# Designing a minibinder against a WbqC family protein

The most distinctive residue of this site is a tryptophan on an exposed loop of the target, a WbqC family protein from a Vulcanimicrobiota bacterium. Around it lie glutamines, a phenylalanine and a histidine, so the surface offers both flat aromatic faces and polar groups. The binder is a 74-residue helical minibinder.

Target sequence: MKTVVIMQPQLFPWRGLFEQIRLADEFVHLDDAQFQKGGFTNRVQIKTAAGSQWLTAPVLRDGLPPIADCELDYKTPWREKHLRTLRNAYARAPFLNPMIALVERVYAERPRTIAQLDIAGIESVCDFLGLRPRFSRASATPARGKSTARVAELLRAHGATRYVTGLGALNYLDEPSLAAEGVRVEVMAYRRTPYPQLHGVFDPHVSVLDLIANAGPQSAAFLDSEAVPWGRAVRPEASAC

Starting binder sequence: MTDKEFEELITDVFFVIHQGEGLEKVVEIYRNMSEEDKQRLYDELKKRQKDGSLGLDAGEFKRFMKKLVEKSKQ

The two are predicted to dock like this:
Amino acid sequence: MKTVVIMQPQLFPWRGLFEQIRLADEFVHLDDAQFQKGGFTNRVQIKTAAGSQWLTAPVLRDGLPPIADCELDYKTPWREKHLRTLRNAYARAPFLNPMIALVERVYAERPRTIAQLDIAGIESVCDFLGLRPRFSRASATPARGKSTARVAELLRAHGATRYVTGLGALNYLDEPSLAAEGVRVEVMAYRRTPYPQLHGVFDPHVSVLDLIANAGPQSAAFLDSEAVPWGRAVRPEASAC
Amino acid sequence: MTDKEFEELITDVFFVIHQGEGLEKVVEIYRNMSEEDKQRLYDELKKRQKDGSLGLDAGEFKRFMKKLVEKSKQ
């Protein structure tokens, strides 16, 4: 059995992406997907005393290029601003320094594109968490299709027999077409396991940097979600009488 | 619904589509939206479907919207 996870590049995404990666033999960065205005390609939420705050890496783009082609805009000192914001928001976090060191190492590479930044961030977080899948980029695989058809192409190219995806796929994925190609689809059942988190009521959907700052070397212990078979996920449980 | 609230809703929809989390919140917001705001959401998501930035093909978009509407009636 070979488990593949496929996800578009995102800036220091929430813990749930890394829960998917934990289950994967291979992780494919879907860097040939188009940039998402108002999505998570170049921004993520962190938690502050005043509530959630966006951490945004500005981009230069003309139209809707693939994420792999979107250049970062270095006209303003956004890396220095991000580090100041993170230091302030997580000043009382027990593992602030390891989290800052991780971000500094990623930013020191001075990536040219948002895809390079996101991939470096995701892979650096995986290294911190002890997650060691084989990484690849979708842009290195010839593409003919989009959406589910593109996923099928990548799964075929990587020899996948199992595809793990998020619960949102229940609302749109053409699972029968993947099953017809011999791919077992499973969906994440996120536990939202709380960890010690600054700033009041627990928020499971902020950046993984929040987890790292608060839990440090113990962060991987909070990646405890599992996947369930697609057929079980679509069939509602019998009503209790 | 304000423009700020609408932008936040679009972000929540992207989170559902691409991260697989938060559908319950989106369904609750949708259930309580005016028909004008529901049409505004449909038009914006369809625009993004057509330009490729939503990440869904036409069939996938129809299935997503159908599911959202169905769940909003429960």
């Amino acid at each position: 059995m070979k488990t593949v996870v496929i996800m578009q590049p995102q800036l220091f995404p929430w813990r749930g992406l890394f829960e998917q990666i934990r289950l994967a033999d291979e992780f494919v960065h879907l860097d040939d997907a188009q940039f998402q205005k108002g999505g998570f390609t170049n921004r993520v939420q962190i938690k502050t005393a005043a509530g959630s705050q966006w951490l945004t890496a500005p981009v230069l783009r003309d139209g809707l290029p693939p994420i792999a082609d979107c250049e970062l805009d270095y006209k303003t000192p956004w890396r220095e601003k991000h580090l100041r914001t993170l230091r302030n928001a997580y000043a009382r976090a027990p593992f602030l320094n390891p989290m800052i060191a991780l971000v500094e190492r990623v930013y020191a590479e001075r990536p040219r594109t948002i895809a390079q930044l996101d991939i470096a961030g995701i892979e650096s977080v995986c290294d911190f968490l002890g997650l060691r899948p084989r990484f690849s980029r979708a842009s290195a695989t010839p593409a003919r299709g989009k959406s589910t058809a593109r996923v099928a192409e990548l799964l075929r190219a990587h020899g996948a027999t199992r595809y793990v995806t998020g619960l949102g796929a229940l609302n749109y994925l053409d699972e029968p077409s993947l099953a017809a190609e011999g791919v077992r689809v499973e969906v994440m059942a996120y536990r939202r396991t709380p960890y010690p988190q600054l700033h009041g009521v627990f928020d499971p959907h902020v950046s993984v940097l929040d987890l790292i700052a608060n839990a440090g070397p113990q962060s991987a212990a909070f990646l405890d979600s599992e996947a369930v078979p697609w057929g079980r996920a679509v069939r509602p449980e019998a009503s209790a009488c | 619904m304000t423009d700020k609230e609408f932008e936040e809703l679009i972000t929540d929809v992207f989170f559902v589509i691409h991260q697989g989390e938060g559908l319950e919140k989106v369904v609750e917001i949708y259930r309580n939206m005016s028909e004008e705001d529901k049409q505004r959401l449909y038009d914006e998501l369809k625009k993004r479907q057509k330009d490729g930035s939503l990440g869904l093909d036409a069939g996938e978009f129809k299935r997503f919207m159908k599911k959202l509407v169905e769940k909003s009636k429960q």

The tryptophan is the target's Trp14, with Gln8, Gln10, Phe40 and His205 nearby. The binder's helix 1 covers this region and the neighboring loop at Gln36 to Gly39. Its helix 3 sits near Lys37 and Leu64, while the following loop and helix 4 meet Ser147, Asn171 and Tyr172.

Structures and outcomes alike are computed: a model's score of the predicted interface, not an assay, sorts the variants. Each variant is compared with the parent sequence, meaning the best design so far.

## 1. Glutamine in place of Arg48

After glutamine replaces Arg48, the binder is predicted to bind more loosely, and the parent sequence stays. Arg48 is on the binder's helix 3, where its side chain hydrogen bonds to the backbone of the target's Lys37. Gln48 has no steady contact with the target. The contact between the binder's Thr11 and the target's Arg43 also disappears. A plausible reason is that glutamine is too short to replace arginine's reach.

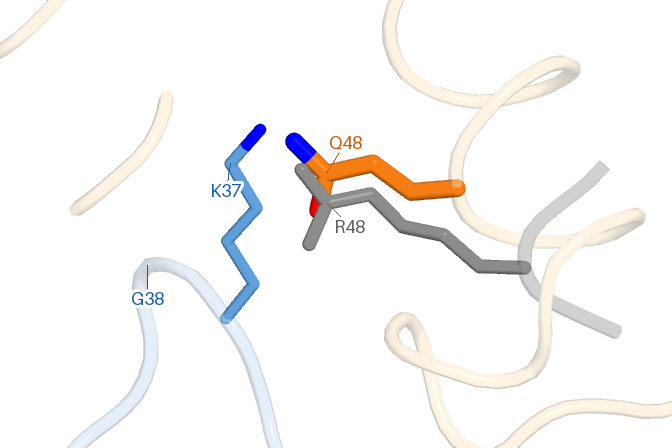
Glutamine (orange) in place of the binder's Arg48 (gray), with the target's Lys37 and Gly38 in blue. These views use one predicted model apiece and draw its polar contacts as dashes; only those that persist from model to model count as bonds in the text.

## 2. Alanine in place of Leu54, glutamate in place of Asp57

In silico, the predicted affinity of this double variant is about on par with the parent sequence, which is kept. Both residues are in the loop before helix 4. Leu54 only grazes the target's Gln36, and so does Ala54. Asp57 hydrogen bonds through its backbone to Ser147 and packs against it; Glu57 keeps only a marginal contact there. Glutamate preserves the negative charge, which may help explain the tolerance, though the two mutations are not separated.

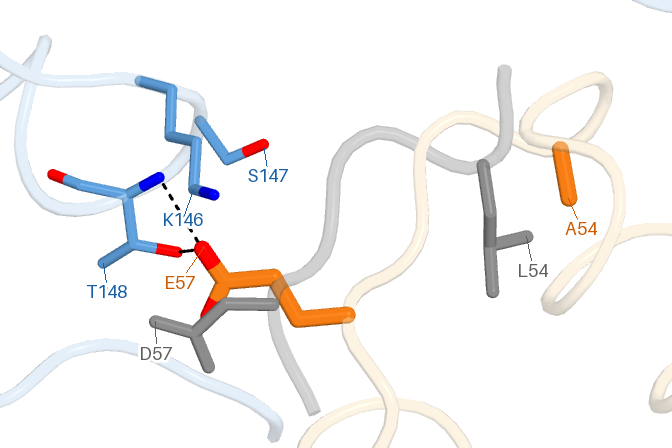
Glutamate in place of Asp57 and alanine in place of Leu54, with the target's Lys146, Ser147 and Thr148.

## 3. Arginine in place of Thr11

On predicted binding, arginine in place of Thr11 roughly matches the parent sequence, and is not carried forward. Thr11, on helix 1, hydrogen bonds to Arg43 and to the backbone of Gly38, and packs against Phe40 and Trp54. Arg11 gives up those hydrogen bonds and lies against Gln45, Ser52 and Trp54 as the binder settles into a somewhat different pose. The long side chain probably compensates by covering more of this surface. Arg48 loses its bond to Lys37 here too, so that bond alone does not decide the ranking.

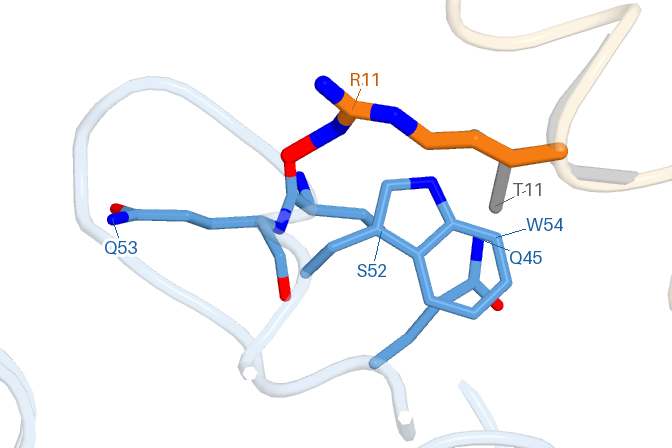
Arginine in place of Thr11, with the old binder laid onto the new pose and the target's Gln45, Ser52, Gln53 and Trp54 shown.

## 4. Leucine in place of Thr11, glycine in place of Asp51

This double variant is expected to show far weaker binding than the parent sequence, which remains the reference. Thr11 makes the polar contacts with Gly38 and Arg43 described above. Asp51, on helix 3, hydrogen bonds through its backbone to Gln34 and packs on Leu64. The model offers no pose it trusts for the variant, so its new contacts cannot be read. Leucine cannot make a side-chain hydrogen bond, a likely handicap at position 11, but the glycine may contribute just as much.

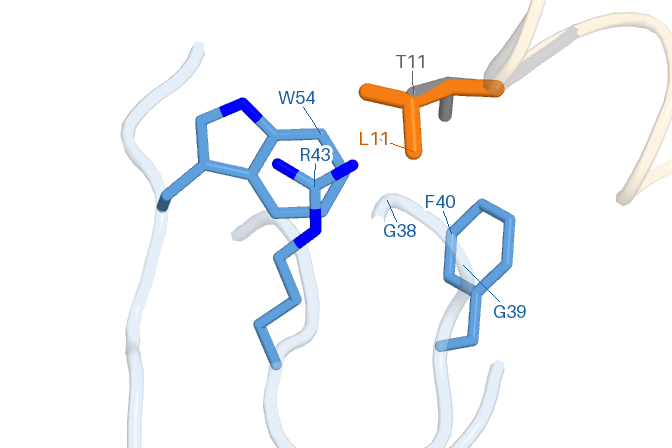
Leucine in place of Thr11, laid onto the earlier design's pose, with the target's Gly38, Gly39, Phe40, Arg43 and Trp54.

## 5. Valine in place of Leu56

Scoring of valine in place of Leu56 places it below the parent sequence in predicted affinity, and the parent is retained. Leu56 sits in the loop before helix 4 and packs against the target's Tyr172. Val56 has no lasting contact with the target, and the whole pose moves. The hydrogen bonds from Thr11 to Arg43 and from Arg48 to the backbone of Lys37 are also absent. Valine is smaller than leucine, and probably fills too little space beside the tyrosine.

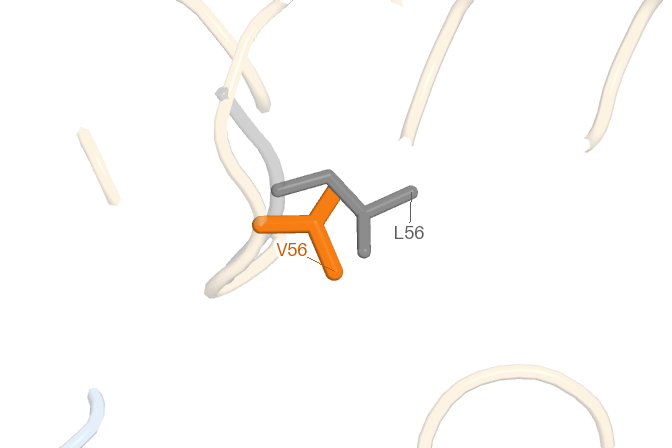
Valine in place of Leu56, with the old binder laid onto the new pose and no target residue close enough to be drawn.

## 6. Tyrosine in place of Phe15, histidine in place of Phe64

After these two mutations, the predicted affinity for the target is much lower, so neither is kept. Phe15, on helix 1, packs among the target's Trp14, Phe40 and His205. Phe64, on helix 4, packs on Asn171 and shares a backbone hydrogen bond with it. No reliable pose emerges for the variant. Both replacements are more polar than phenylalanine, which may matter, but the result does not show which one does the harm.

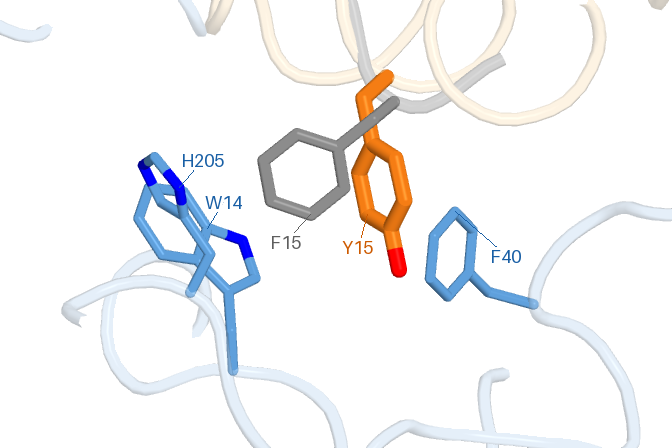
Tyrosine in place of Phe15, laid onto the earlier design's pose, with the target's Trp14, Phe40 and His205.

## 7. Phenylalanine in place of Gln19

After phenylalanine replaces Gln19, the binder is predicted to bind more tightly, and this variant becomes the parent sequence. Gln19 is near the end of helix 1, where it hydrogen bonds to the target's Gln10 and Trp14 and packs on the tryptophan. Phe19 drops the hydrogen bonds but packs on both residues. An aromatic ring is a natural partner for Trp14, and that likely outweighs the lost polar contacts. Elsewhere, the backbone of Leu54 gains a hydrogen bond to Gln36.

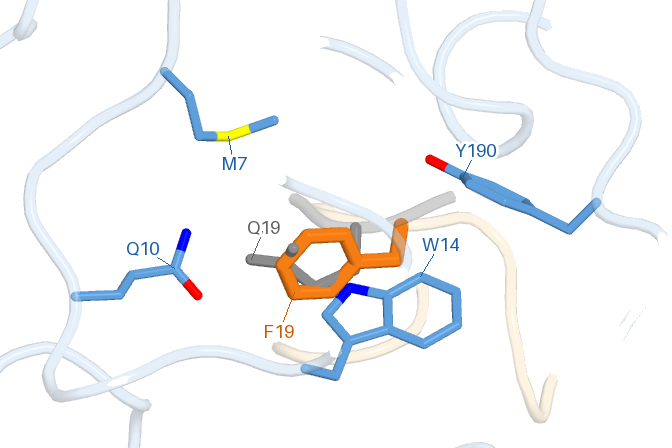
Phenylalanine in place of Gln19, with the target's Met7, Gln10, Trp14 and Tyr190.

## 8. Methionine in place of Phe19, serine in place of Lys71

In silico, the predicted affinity of this double variant declines relative to the parent sequence, so Phe19 and Lys71 remain. Met19 still packs on Gln10 and Trp14, just as Phe19 does. Position 71, on helix 4, has no steady target contact with either residue. The backbone bond from Leu54 to Gln36 is lost, as is the packing of His18 on Gln8. Methionine has no aromatic ring to set against Trp14, a possible cause, though serine's part is not isolated.

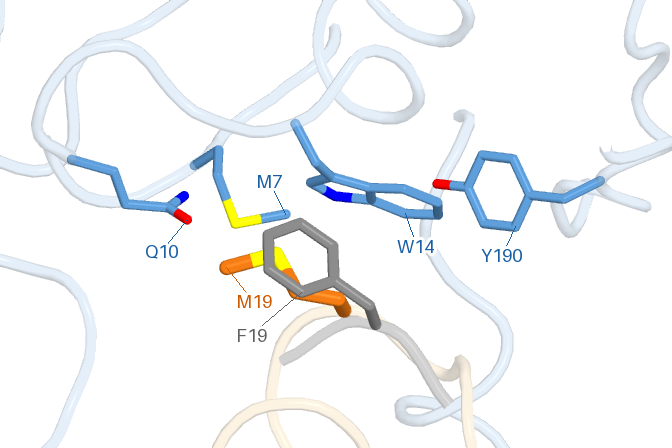
Methionine in place of Phe19, with the target's Met7, Gln10, Trp14 and Tyr190.

## 9. Arginine in place of Phe15

By predicted affinity, arginine in place of Phe15 outperforms the parent sequence and is carried forward. Phe15 packs on the target's Trp14, Phe40 and His205. Arg15 keeps only the contact with Phe40 but adds a hydrogen bond to Gln45, while the binder's Phe19 now reaches Phe40 as well. The gain plausibly comes from a long, polar side chain meeting a polar glutamine. It appears with Phe19 already in place, and was not tried without it.

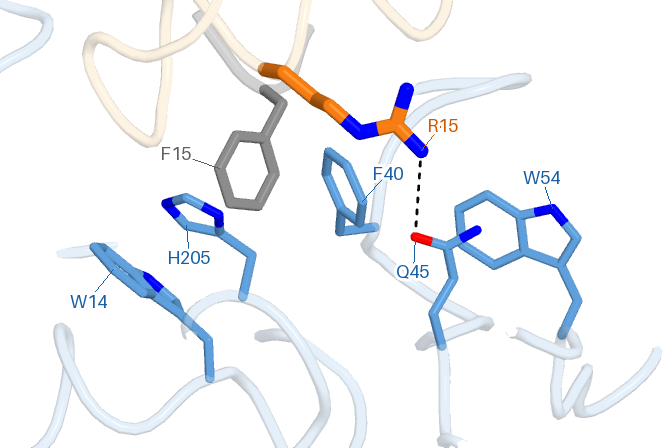
Arginine in place of Phe15, with the target's Trp14, Phe40, Gln45, Trp54 and His205.

## 10. Arginine in place of Leu56, histidine in place of Lys67

The variant with both mutations is expected to show much weaker binding than the parent sequence, which stays. Arg56 still packs on the target's Tyr172, as Leu56 does. Lys67, on helix 4, hydrogen bonds to Asn171 and packs on it, whereas His67 has no steady contact. The pose shifts, and Thr11 loses its hydrogen bonds to Gly38 and Arg43. Histidine is shorter than lysine, which probably explains the lost contact, but the decline cannot be divided between the two positions.

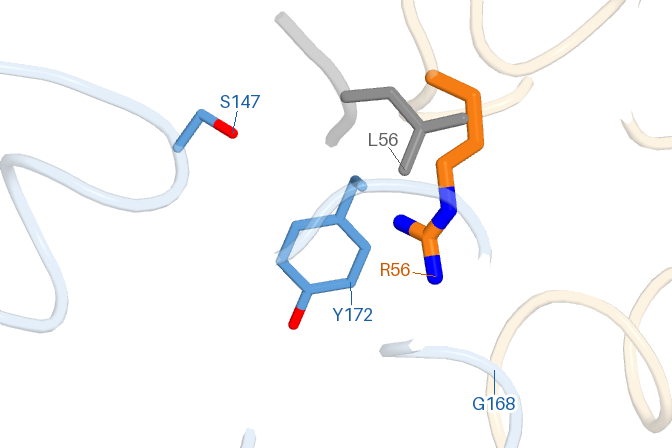
Arginine in place of Leu56, with the target's Ser147, Gly168 and Tyr172.

## 11. Threonine in place of Leu56

Scoring of threonine in place of Leu56 places its predicted affinity far below the parent sequence, and leucine is kept. The parent's Leu56 packs on Tyr172 of the target. With threonine there, the model no longer settles on a dependable pose, so no replacement contact can be described. Threonine is smaller and more polar than leucine, and likely makes a poorer partner for the tyrosine.

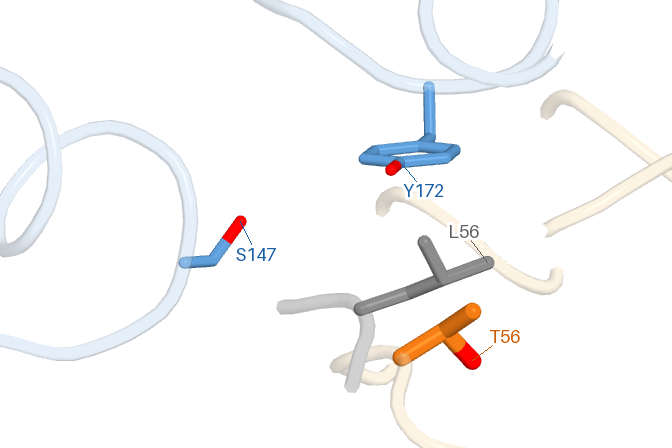
Threonine in place of Leu56, with the target's Ser147 and Tyr172.

## 12. Valine in place of Thr11

After valine replaces Thr11, the predicted affinity for the target is much lower, and the parent sequence is unchanged. In the parent, Thr11 hydrogen bonds to Arg43 and to the backbone of Gly38 and packs on Trp54. The valine variant has no trustworthy pose. Valine is close to threonine in size but lacks its hydroxyl group, so the loss probably reflects missing polarity rather than missing bulk.

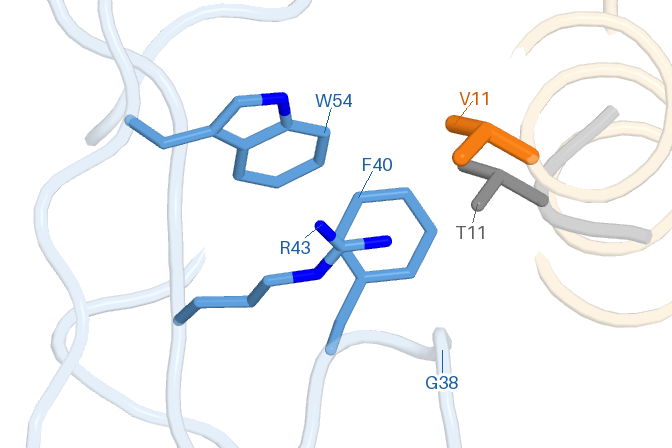
Valine in place of Thr11, with the target's Gly38, Phe40, Arg43 and Trp54.

## 13. Glutamate in place of Asp51, histidine in place of Glu60

After this pair of mutations, the binder is predicted to bind far more loosely, and neither is adopted. Asp51, on helix 3, packs on the target's Leu64. Glu60, on helix 4, hydrogen bonds to Thr148 and packs on Tyr172. The prediction gives no firm pose for the variant. Histidine lacks glutamate's full negative charge and glutamate is longer than aspartate; either change could be responsible.

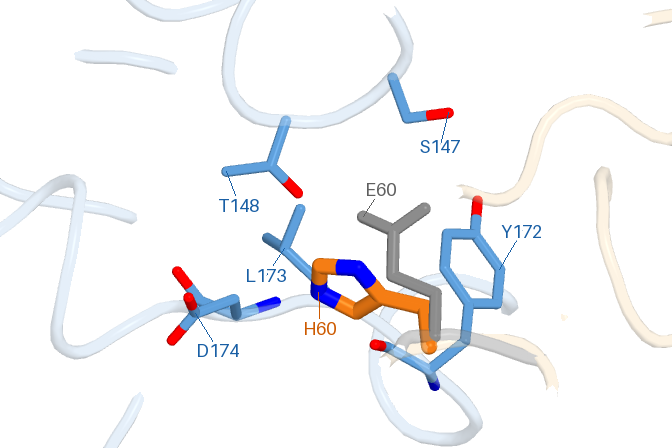
Histidine in place of Glu60, laid onto the earlier design's pose, with the target's Ser147, Thr148, Tyr172, Leu173 and Asp174.

## 14. Leucine in place of Phe19

In silico, the predicted affinity of the leucine variant falls far below that of the parent sequence, so Phe19 stays. Leu19 packs on the same target residues as Phe19, Trp14 and Phe40. Other contacts go: Ile17 leaves Tyr172, and the backbones of Ser53 and Leu54 lose their hydrogen bonds to Gln36. Leucine is greasy but not aromatic, which suggests that the ring itself matters beside Trp14.

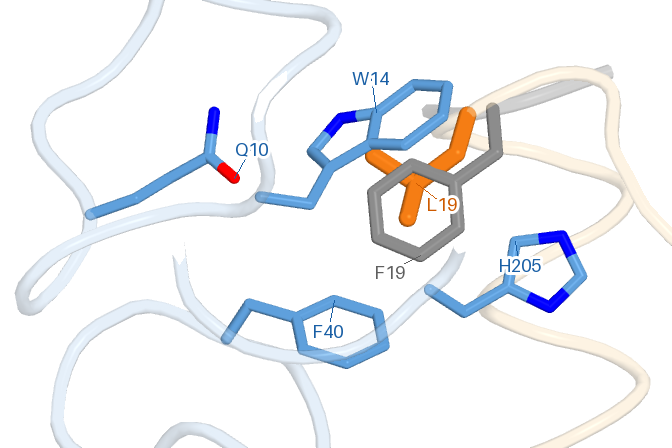
Leucine in place of Phe19, with the target's Gln10, Trp14, Phe40 and His205.

## 15. Leucine in place of Ile17, glutamate in place of Lys50

In predicted binding, this double variant outperforms the parent sequence and replaces it. Ile17, on helix 1, packs on the target's Tyr172, and Leu17 does the same. Position 50, on helix 3, has no steady target contact before or after. New contacts appear nearby: Val16 with Asn171, His18 with Phe40, and Phe19 with His205. The direct contacts at the mutated positions do not explain the gain, nor show which mutation brings it.

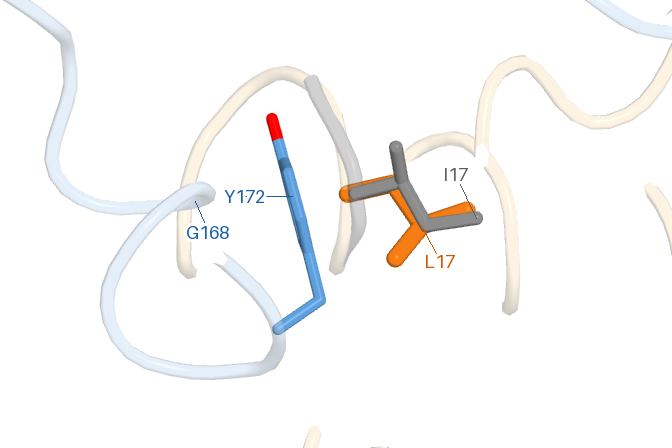
Leucine in place of Ile17, with the target's Gly168 and Tyr172.

## 16. Histidine in place of Phe14, asparagine in place of Gly20

The variant carrying both mutations is expected to show much weaker binding than the parent sequence, which is kept. Phe14, on helix 1, packs on the target's Gln36, Gly38 and Gly39; His14 keeps the glycines but loses Gln36. Gly20, just after the helix, makes only marginal contacts, while Asn20 packs on Leu167 and hydrogen bonds to Asn171. Those added contacts do not rescue the design. Histidine's smaller, more polar ring may fit the glycines less well, but asparagine's share is unknown.

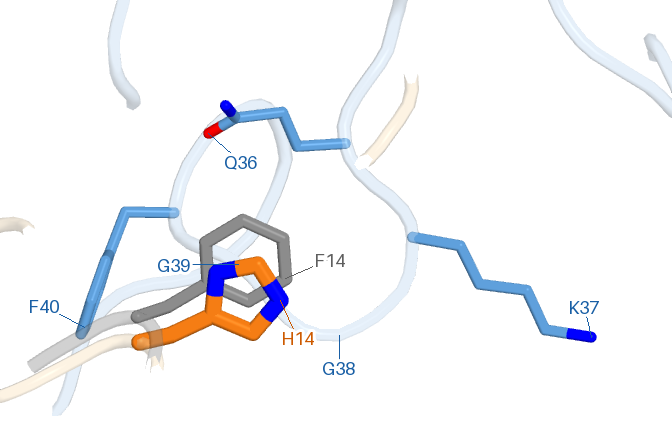
Histidine in place of Phe14, with the target's Gln36, Lys37, Gly38, Gly39 and Phe40.

## 17. Valine in place of Asp57

Scoring of valine in place of Asp57 places its predicted affinity far below the parent sequence, so aspartate remains. Asp57 packs on the target's Ser147 and hydrogen bonds to it through its backbone. No credible pose is found with valine. The likely problem is the loss of a charged, polar side chain, since glutamate at this position, tried together with Ala54, roughly holds level.

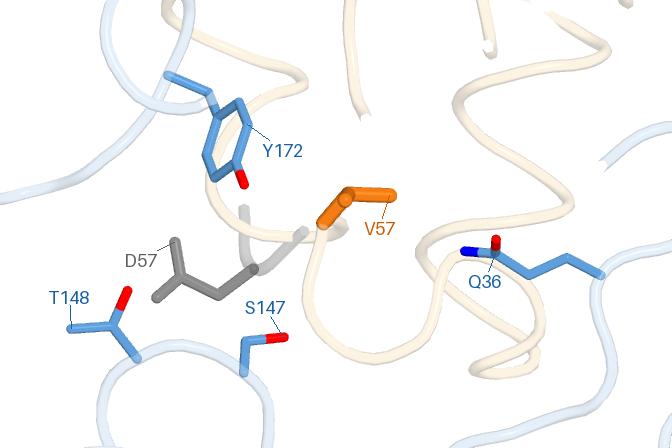
Valine in place of Asp57, laid onto the earlier design's pose, with the target's Gln36, Ser147, Thr148 and Tyr172.

## The final design

The best design is the parent sequence left by variant 15. It differs from the start by Arg15, Leu17, Phe19 and Glu50, and its predicted affinity is far better than the starting design's.

Final binder sequence: MTDKEFEELITDVFRVLHFGEGLEKVVEIYRNMSEEDKQRLYDELKKRQEDGSLGLDAGEFKRFMKKLVEKSKQ

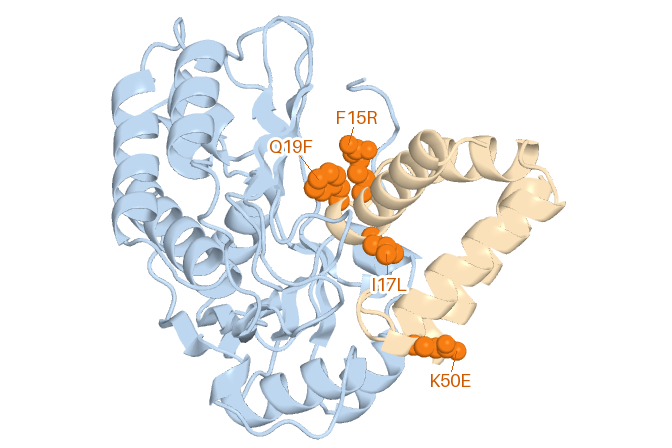
The whole final complex, with the target in pale blue, the binder in pale orange, and the side chains that differ from the start as orange spheres.

## What this target wants from a binder

The predictions favor an aromatic residue at binder position 19, against the target's Trp14, Phe40 and His205. Phenylalanine beats glutamine there, and leucine falls far short even while touching much the same residues. One helix turn back, position 15 favors a long polar arginine that can reach Gln45.

Position 11 favors a side chain with polar character: threonine and arginine score about alike, while valine does much worse. Arg48 looks worth keeping for its reach to the backbone of Lys37.

Beside Tyr172, position 56 favors leucine; valine and threonine both lose ground, and arginine fails in company with another mutation. Position 57 favors an acidic residue near Ser147, and valine is best avoided.

Other lessons are less certain because mutations came in pairs. Phe14, Asp51, Glu60, Phe64 and Lys67 all touch the target and are prudent to keep, but none has been tested alone. Leu17 and Glu50 are favored only as a pair. Finally, Lys67 and Lys71 sit close to the target's Arg235, so adding more positive charge there looks unwise, though no variant tests this directly.